Q: The target is a DUF1653 domain-containing protein from Katanobacteria, possibly just one domain of it.

Target sequence: MSHTSQEELQSRIHDACQRVDVSATYFHYKDIDRLKPYKIVSIALDEATEEVCVVYQAQYGERLTWIRTVQDFCSNVEVENVELARFSR

Starting nanobody, numbered sequentially rather than by an antibody scheme: QVQLVESGGGLVQAGGSLRLSCAVSGRISGIFLLGWFRQAPGKEREFVATILSINDRKLYADSVKGRFTISRDTAKNMVFLQMNSLKIEDTALYYCAVKIGFSKRSYNDPGAYNYWGQGTQVTVSS

Here is the predicted structure of the unmutated complex.
């Protein structure tokens, strides 16, 4: 059972907002030509895990809304022995 | 398809400088890497430098770090290699190359690159 206080959860949200610019447009690393922009809808907590998540929406195609943990959204990937941000502005 | 045309090669004395240019034309969507390779007679093609299209991060072979600078002009679809403090061992045919999309090969592997220019000769004399 988690003993996470409301104050600790708010602190995690605050930290996420320092890592993710909610006013910025983001691009996935596979979108080499940067033709598939995403906007940040919100920063939210996953009720089951208490992990902070990024809710983001495609500004192309069907305009689907997606979710990832902040840790995953802000992670790096390795491509051809080069480290890239998974999402970048 | 993508076409690449190098220019700027020539004869230069050791310690001198040259700037190579590469004009990139054709259907240029999806370019991930724009790079330079070189090949001296009797040797395998060797990585020199590459630049990532998505963030302009620059990667260099150890033998040229601090002496060579790769750059690009995205509006004109040009890639450049500024070569300073040239050494006799820099003598080679220099190739411009581009990589479309991703592969499992490393950025410094010539096999990673899809399109190649004809090359421009750089000769460094004592």

A: Every structure and binding effect here, however plausible, is computed rather than measured.

Q: With Leu59Arg in the binder's CDR2, is binding tightened or loosened?

A: Greatly loosened, by the look of the prediction. Leu59 only grazes the target's Val82, and with arginine no reliable pose emerges. A long, charged side chain may be unwelcome beside that hydrophobic residue.

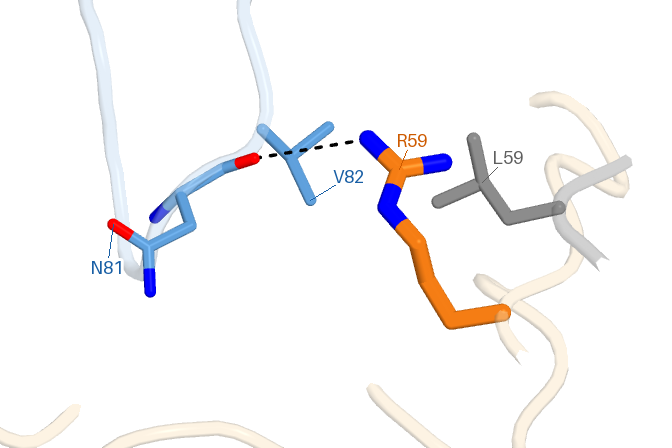
Leu59Arg near Asn81 and Val82, with the old side chain gray, the new one orange and target residues blue. Only one of the repeated predictions is pictured each time, with dashes for its possible hydrogen bonds; the text counts only contacts that most of the models share.

Q: Is Gly30His, in CDR1, harmful or helpful to the complex?

A: Harmful, as modelled. Histidine keeps glycine's backbone hydrogen bond to the target's Asp33 and adds another, but the binder's Arg57 loses contact with the target's Val82. The extra bond evidently isn't enough, so the starting design remains the current lead.

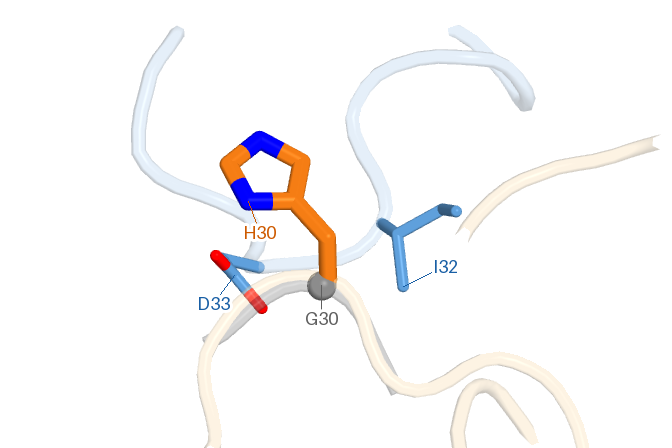
Gly30His near the target's Ile32 and Asp33.

Q: Verdict on Asn55Asp in CDR2 with Phe102Ile in CDR3?

A: Predicted to be detrimental, with no dependable pose. Asn55 only brushes the target's Leu84, whereas Phe102 nestles against its Tyr29, Lys30, Ile32 and Val79. Losing that ring could be costly, but this step can't separate the two mutations.

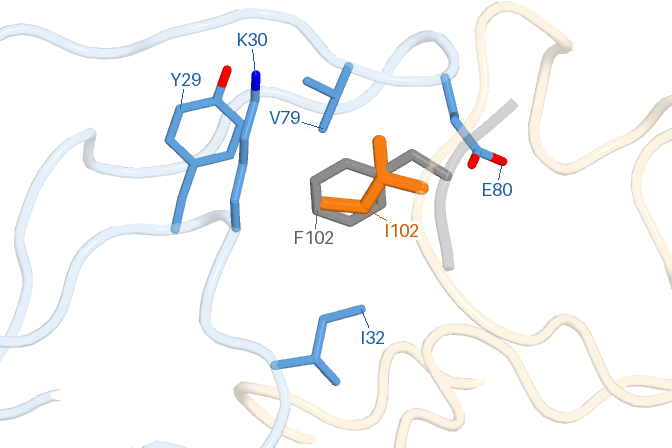
Phe102Ile near the target's Tyr29, Lys30, Ile32 and Val79.

Q: Does binding get worse or better with Phe102His and Arg105Asn, both in CDR3?

A: Much worse, most likely, and the modelled placement is uncertain. Arg105 hardly reaches the target's Glu80, so I suspect the smaller, more polar ring at 102, though neither mutation is isolated.

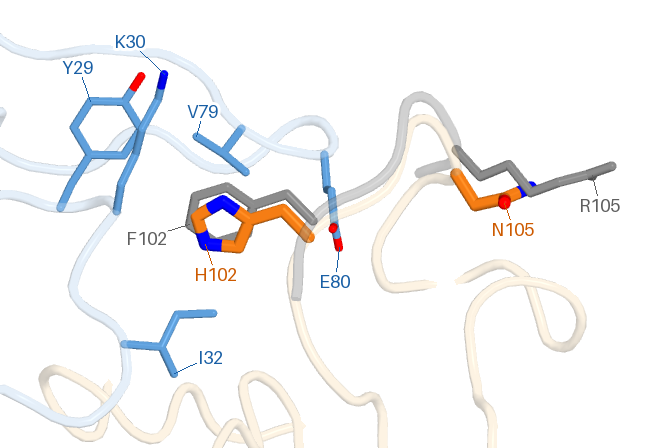
Phe102His and Arg105Asn, with the target's Tyr29, Ile32, Val79 and Glu80.

Q: With Asn55Gln, does the grip tighten or loosen?

A: It is predicted to tighten. Where asparagine skimmed the target's Leu84, glutamine lies against Leu84, Ala85 and Ser88 and hydrogen-bonds to the Ala85 backbone. One extra methylene seemingly brings the amide within reach. The target's Val82 also gains contact with the binder's Leu59 while losing Arg57. This becomes the current lead.

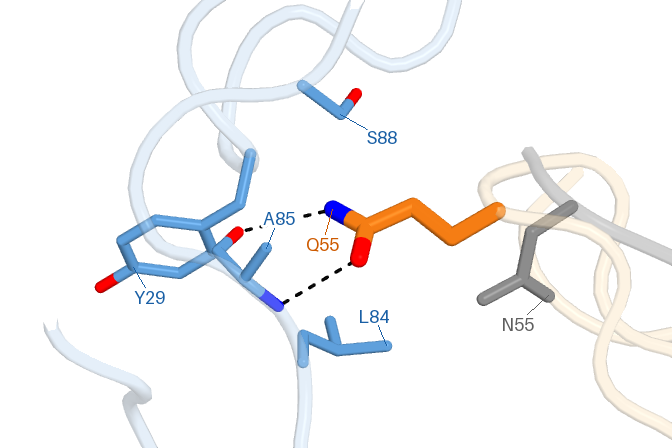
Asn55Gln near the target's Leu84, Ala85 and Ser88.

Q: Are Leu52Val and Ile54Met, together in CDR2, harmful or helpful?

A: Helpful, according to the prediction. Position 52 trades the target's Val82 for Leu84. Met54 keeps isoleucine's contact with the target's Ile32 and also reaches Arg34, adding packing and a backbone hydrogen bond. A flexible, unbranched chain may suit that loop, though the credit belongs to the pair. Both join Gln55 in the current lead.

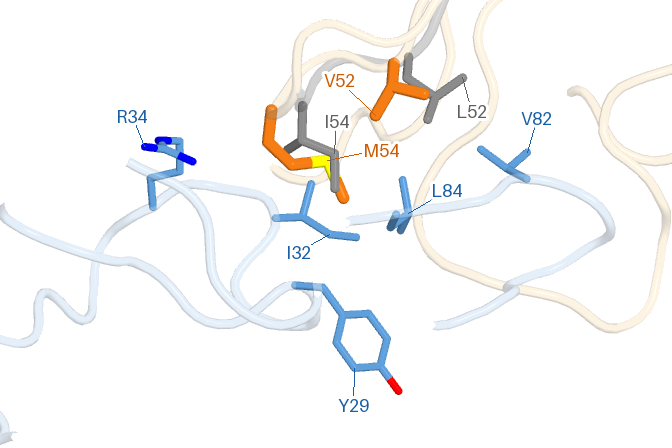
Leu52Val and Ile54Met near the target's Ile32, Arg34, Val82 and Leu84.

Q: Verdict on Met54Asp?

A: Strongly detrimental in the prediction, leaving no trustworthy pose. Aspartate might seem a natural partner for the target's Arg34, but it probably can't replace methionine's long nonpolar surface against Ile32 and Arg34.

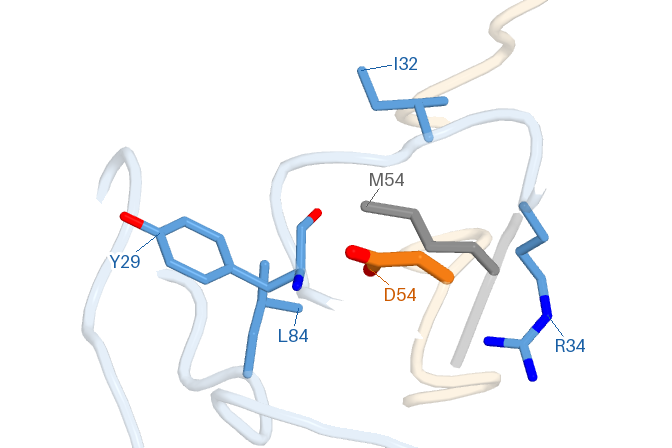
Met54Asp, laid onto the earlier design's pose, near the target's Ile32 and Arg34.

Q: Is binding worse or better with Phe102Glu?

A: Far worse, the prediction suggests. Packing against the target's Tyr29, Lys30, Ile32 and Val79 disappears, leaving a faint touch on Glu80. A carboxylate presumably suits neither that largely hydrophobic patch nor its acidic neighbour.

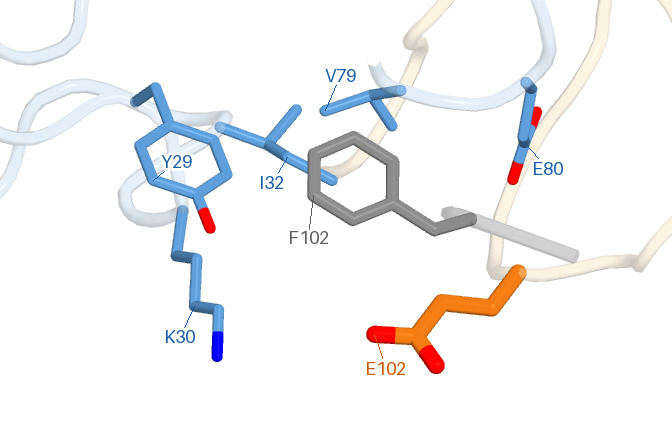
Phe102Glu near the target's Tyr29, Lys30, Ile32, Val79 and Glu80.

Q: With Arg105Val, is binding tightened or loosened?

A: Seemingly neither, as computed. Both side chains merely graze the target's Glu80, so arginine's charge appears to contribute little. The current lead keeps Arg105.

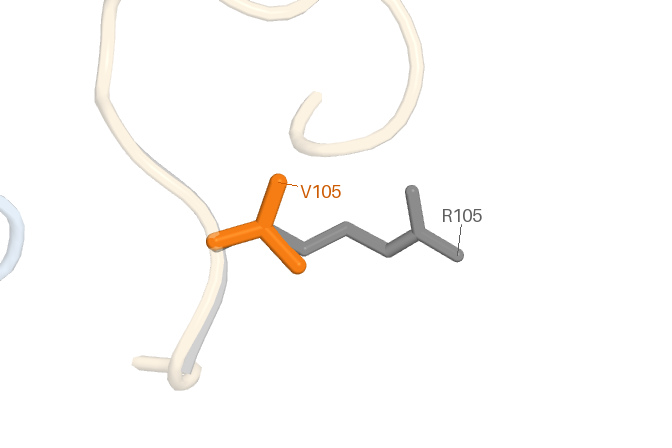
Arg105Val, with no target residue close enough to be drawn.

Q: Is Gln55Met with Ser103Tyr, in CDR3, harmful or helpful?

A: Very harmful, as predicted, with no credible pose. Methionine lacks the amide that bonds to the target's Ala85, and tyrosine adds bulk where Ser103's backbone bonds to the target's Glu80. Either could be responsible.

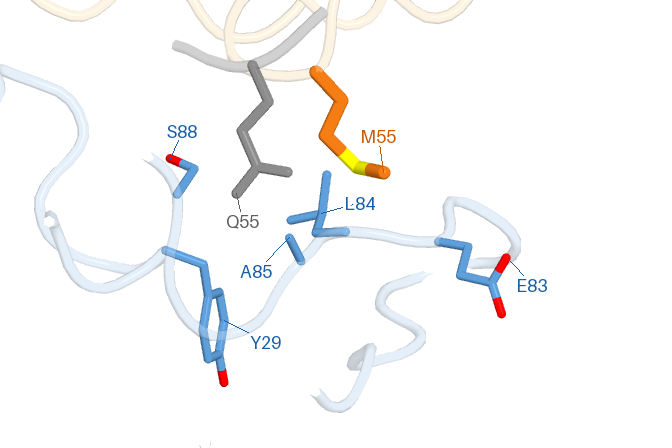
Gln55Met near the target's Leu84, Ala85 and Ser88.

Q: Verdict on Gly30Ser?

A: Neutral, in the model. Like histidine, serine keeps the backbone bond to the target's Asp33 and adds a second, again without benefit. Its smaller size may explain why it is tolerated. Gly30 stays.

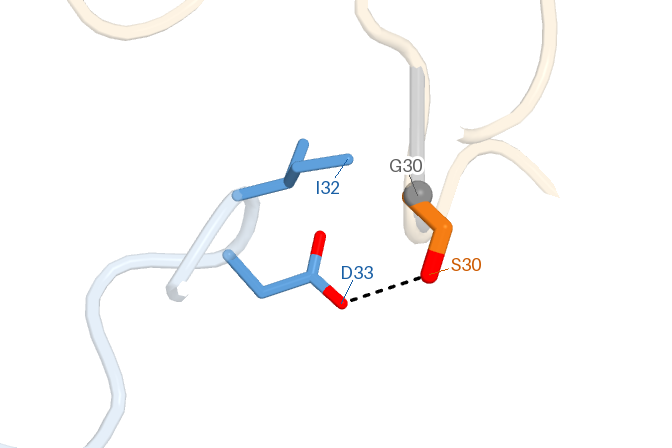
Gly30Ser near the target's Ile32 and Asp33.

Q: Does binding get worse or better with Val52Leu and Phe102Pro?

A: Much worse, most likely; the prediction finds no convincing pose. Leucine replaces the valine resting on the target's Leu84, but earlier designs accommodated it. Proline, which removes the aromatic ring and constrains the CDR3 backbone, is the likelier cause.

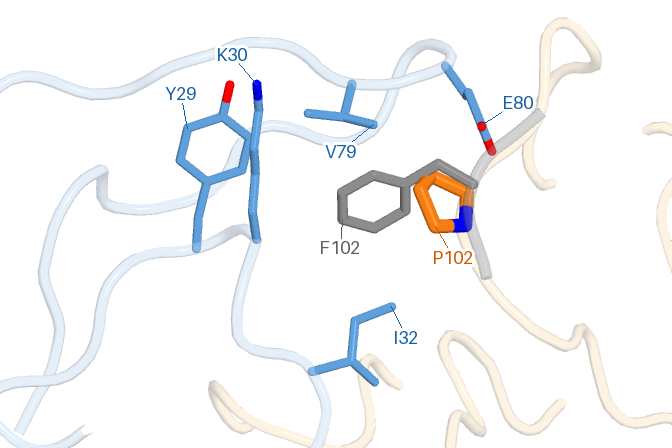
Phe102Pro near the target's Tyr29, Lys30, Ile32 and Val79.

Q: With Gln55Met and Lys99Tyr, in CDR3, is binding tightened or loosened?

A: Sharply loosened, by the look of the model, and the pose is unresolved. In the current lead, Lys99 lies against the target's Glu80 and forms a salt bridge with it. Tyrosine can't supply that charge, and Gln55's amide goes too, so the blame can't be divided.

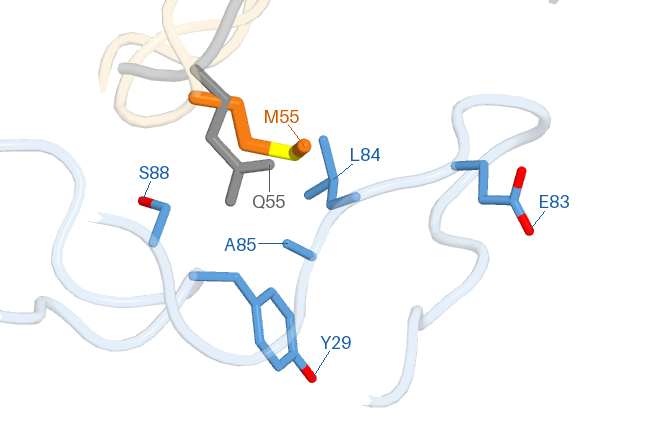
Gln55Met near the target's Glu83, Leu84, Ala85 and Ser88.

Q: Is Phe32Tyr in CDR1, paired with Gln55Ile, harmful or helpful?

A: Predicted to be very harmful, with no reliable placement. The binder's Phe32 sits against the target's Val79, Val82 and Leu84, where a hydroxyl might lack a partner. Isoleucine, meanwhile, can't make Gln55's side-chain hydrogen bond. Either may matter.

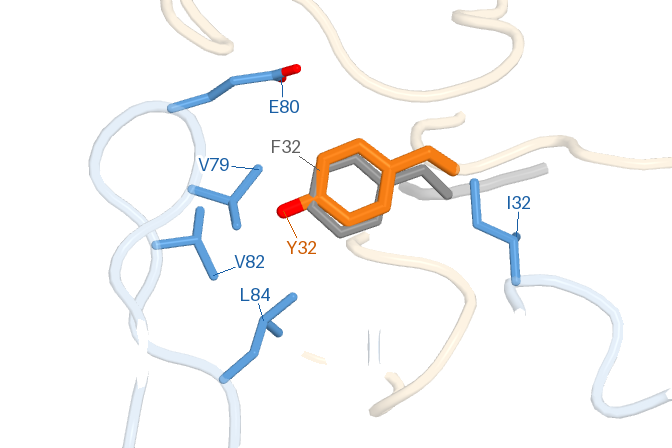
Phe32Tyr near the target's Val79, Val82 and Leu84.

Q: Verdict on Gln55Met with Tyr107Met, in CDR3?

A: Severely detrimental, as computed. Met55 still meets the target's Leu84 and Ala85 but loses Ser88 and the hydrogen bond. Tyr107 lay against the target's Asn81 and Val82 and bonded backbone to backbone with Glu80; Met107 only skims Glu80. A new bond from the binder's Ser29 to the target's Asp33 doesn't make up for the combined losses.

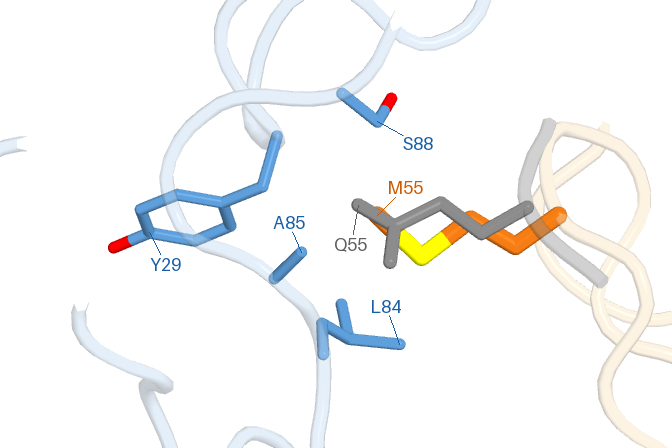
Gln55Met near the target's Tyr29, Leu84, Ala85 and Ser88.

Q: Is binding worse or better with Phe32Asn?

A: Far worse, the model indicates. Asparagine gives up the target's Val79, Val82 and Leu84 and scarcely reaches its Ile32 and Glu80. Elsewhere, Met54 loses its packing against the target's Arg34, Phe102 loses the target's Tyr29, and Lys99's salt bridge breaks. The binder's Ser29 and Val52 gain contacts with the target's Asp33 and Val82, respectively, to little avail. Phe32 seems to hold the surrounding interface in place.

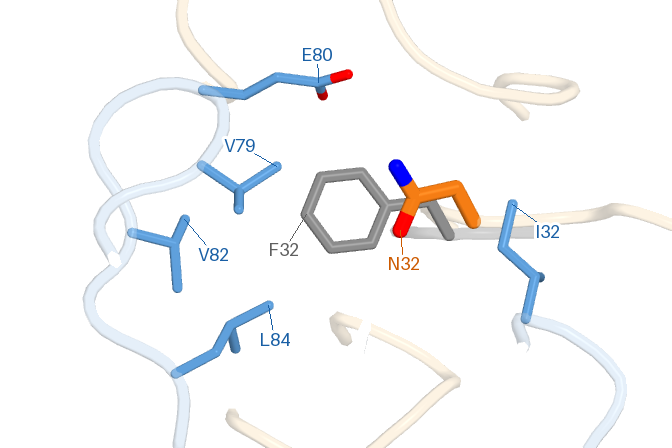
Phe32Asn near the target's Ile32, Val79, Glu80, Val82 and Leu84.

Q: With Phe32Gly and Ser53Asp, in CDR2, is binding tightened or loosened?

A: Greatly loosened in the prediction, with no settled pose. Glycine removes the ring from the hydrophobic patch, while aspartate puts a charge where serine brushed the target's Ile32. The previous step suggests that losing the ring could be enough.

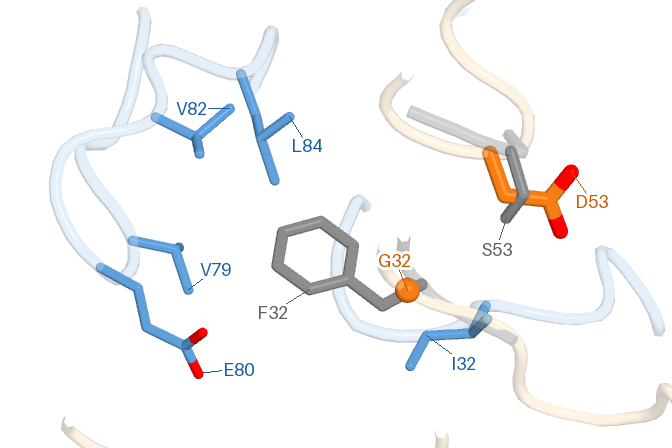
Phe32Gly and Ser53Asp, laid onto the earlier design's pose, near the target's Ile32, Val79, Val82 and Leu84.

Q: Is Phe102Ile on its own harmful or helpful?

A: Very harmful, as modelled, and no dependable pose remains. Hydrophobicity alone appears insufficient: spanning the target's Tyr29, Lys30, Ile32 and Val79 probably takes a broad, flat ring.

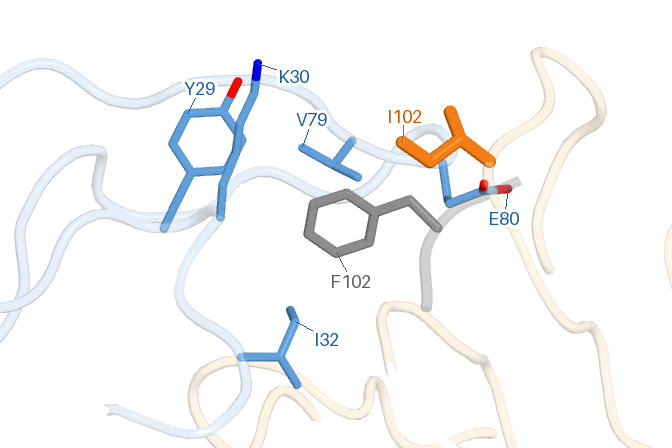
Phe102Ile near the target's Tyr29, Lys30, Ile32 and Val79.

Q: Verdict on Arg57Ser, in CDR2?

A: Predicted to be strongly detrimental. Arginine hydrogen-bonds to the backbone of the target's Glu83, which serine hardly touches, presumably because it is too short.

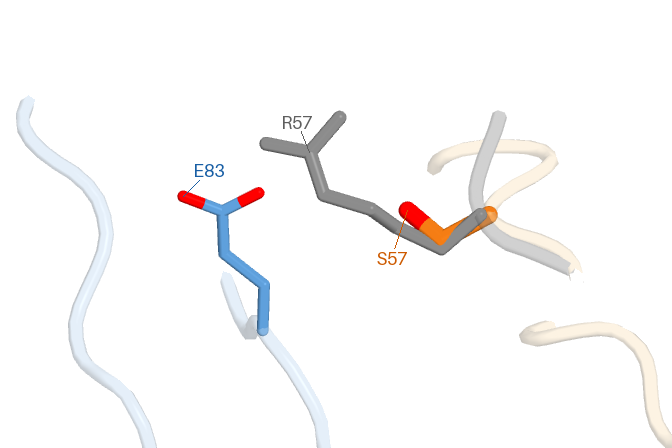
Arg57Ser near the target's Glu83, with the old binder laid onto the new pose.

Q: Which design comes out best overall?

A: The current lead, carrying Leu52Val, Ile54Met and Asn55Gln. It is predicted to bind far better than the starting nanobody, though its modelled interface is only moderately certain.

Its sequence: QVQLVESGGGLVQAGGSLRLSCAVSGRISGIFLLGWFRQAPGKEREFVATIVSMQDRKLYADSVKGRFTISRDTAKNMVFLQMNSLKIEDTALYYCAVKIGFSKRSYNDPGAYNYWGQGTQVTVSS

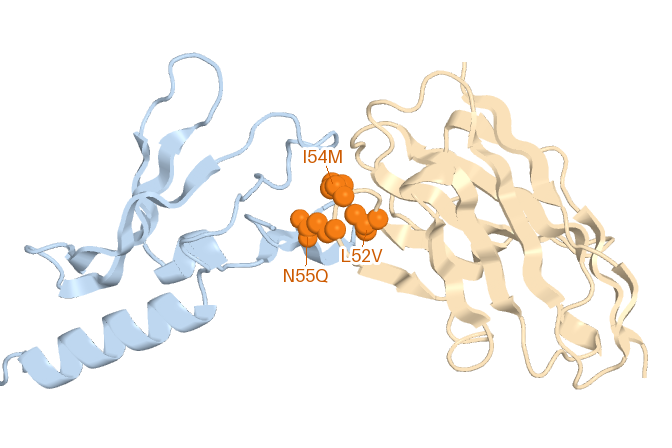
The final complex, with the target pale blue, the binder pale orange and the side chains that differ from the start as orange spheres.

Q: What does this target want from a binder?

A: The predictions favor two phenylalanines: Phe32 against the target's Val79, Val82 and Leu84, and Phe102 against its Tyr29, Lys30, Ile32 and Val79. In CDR2, they favor hydrophobic Val52 and Met54 together, leucine at 59, and long polar side chains, Gln55 and Arg57, that reach the target's backbone at Ala85 and Glu83.

Around the target's Glu80 and Asn81, the favored design keeps Lys99's salt bridge, hydrogen bonds from Ser103 and Ser106, and Tyr107's backbone bond and packing, although none of these is tested alone. Binder position 105 accepts valine and position 30 accepts serine, without predicted gain.

The predictions argue against replacing either phenylalanine, shortening Arg57, or putting aspartate at 54, arginine at 59 or histidine at 30. Nonpolar residues at 55 also fare badly, though always alongside another mutation.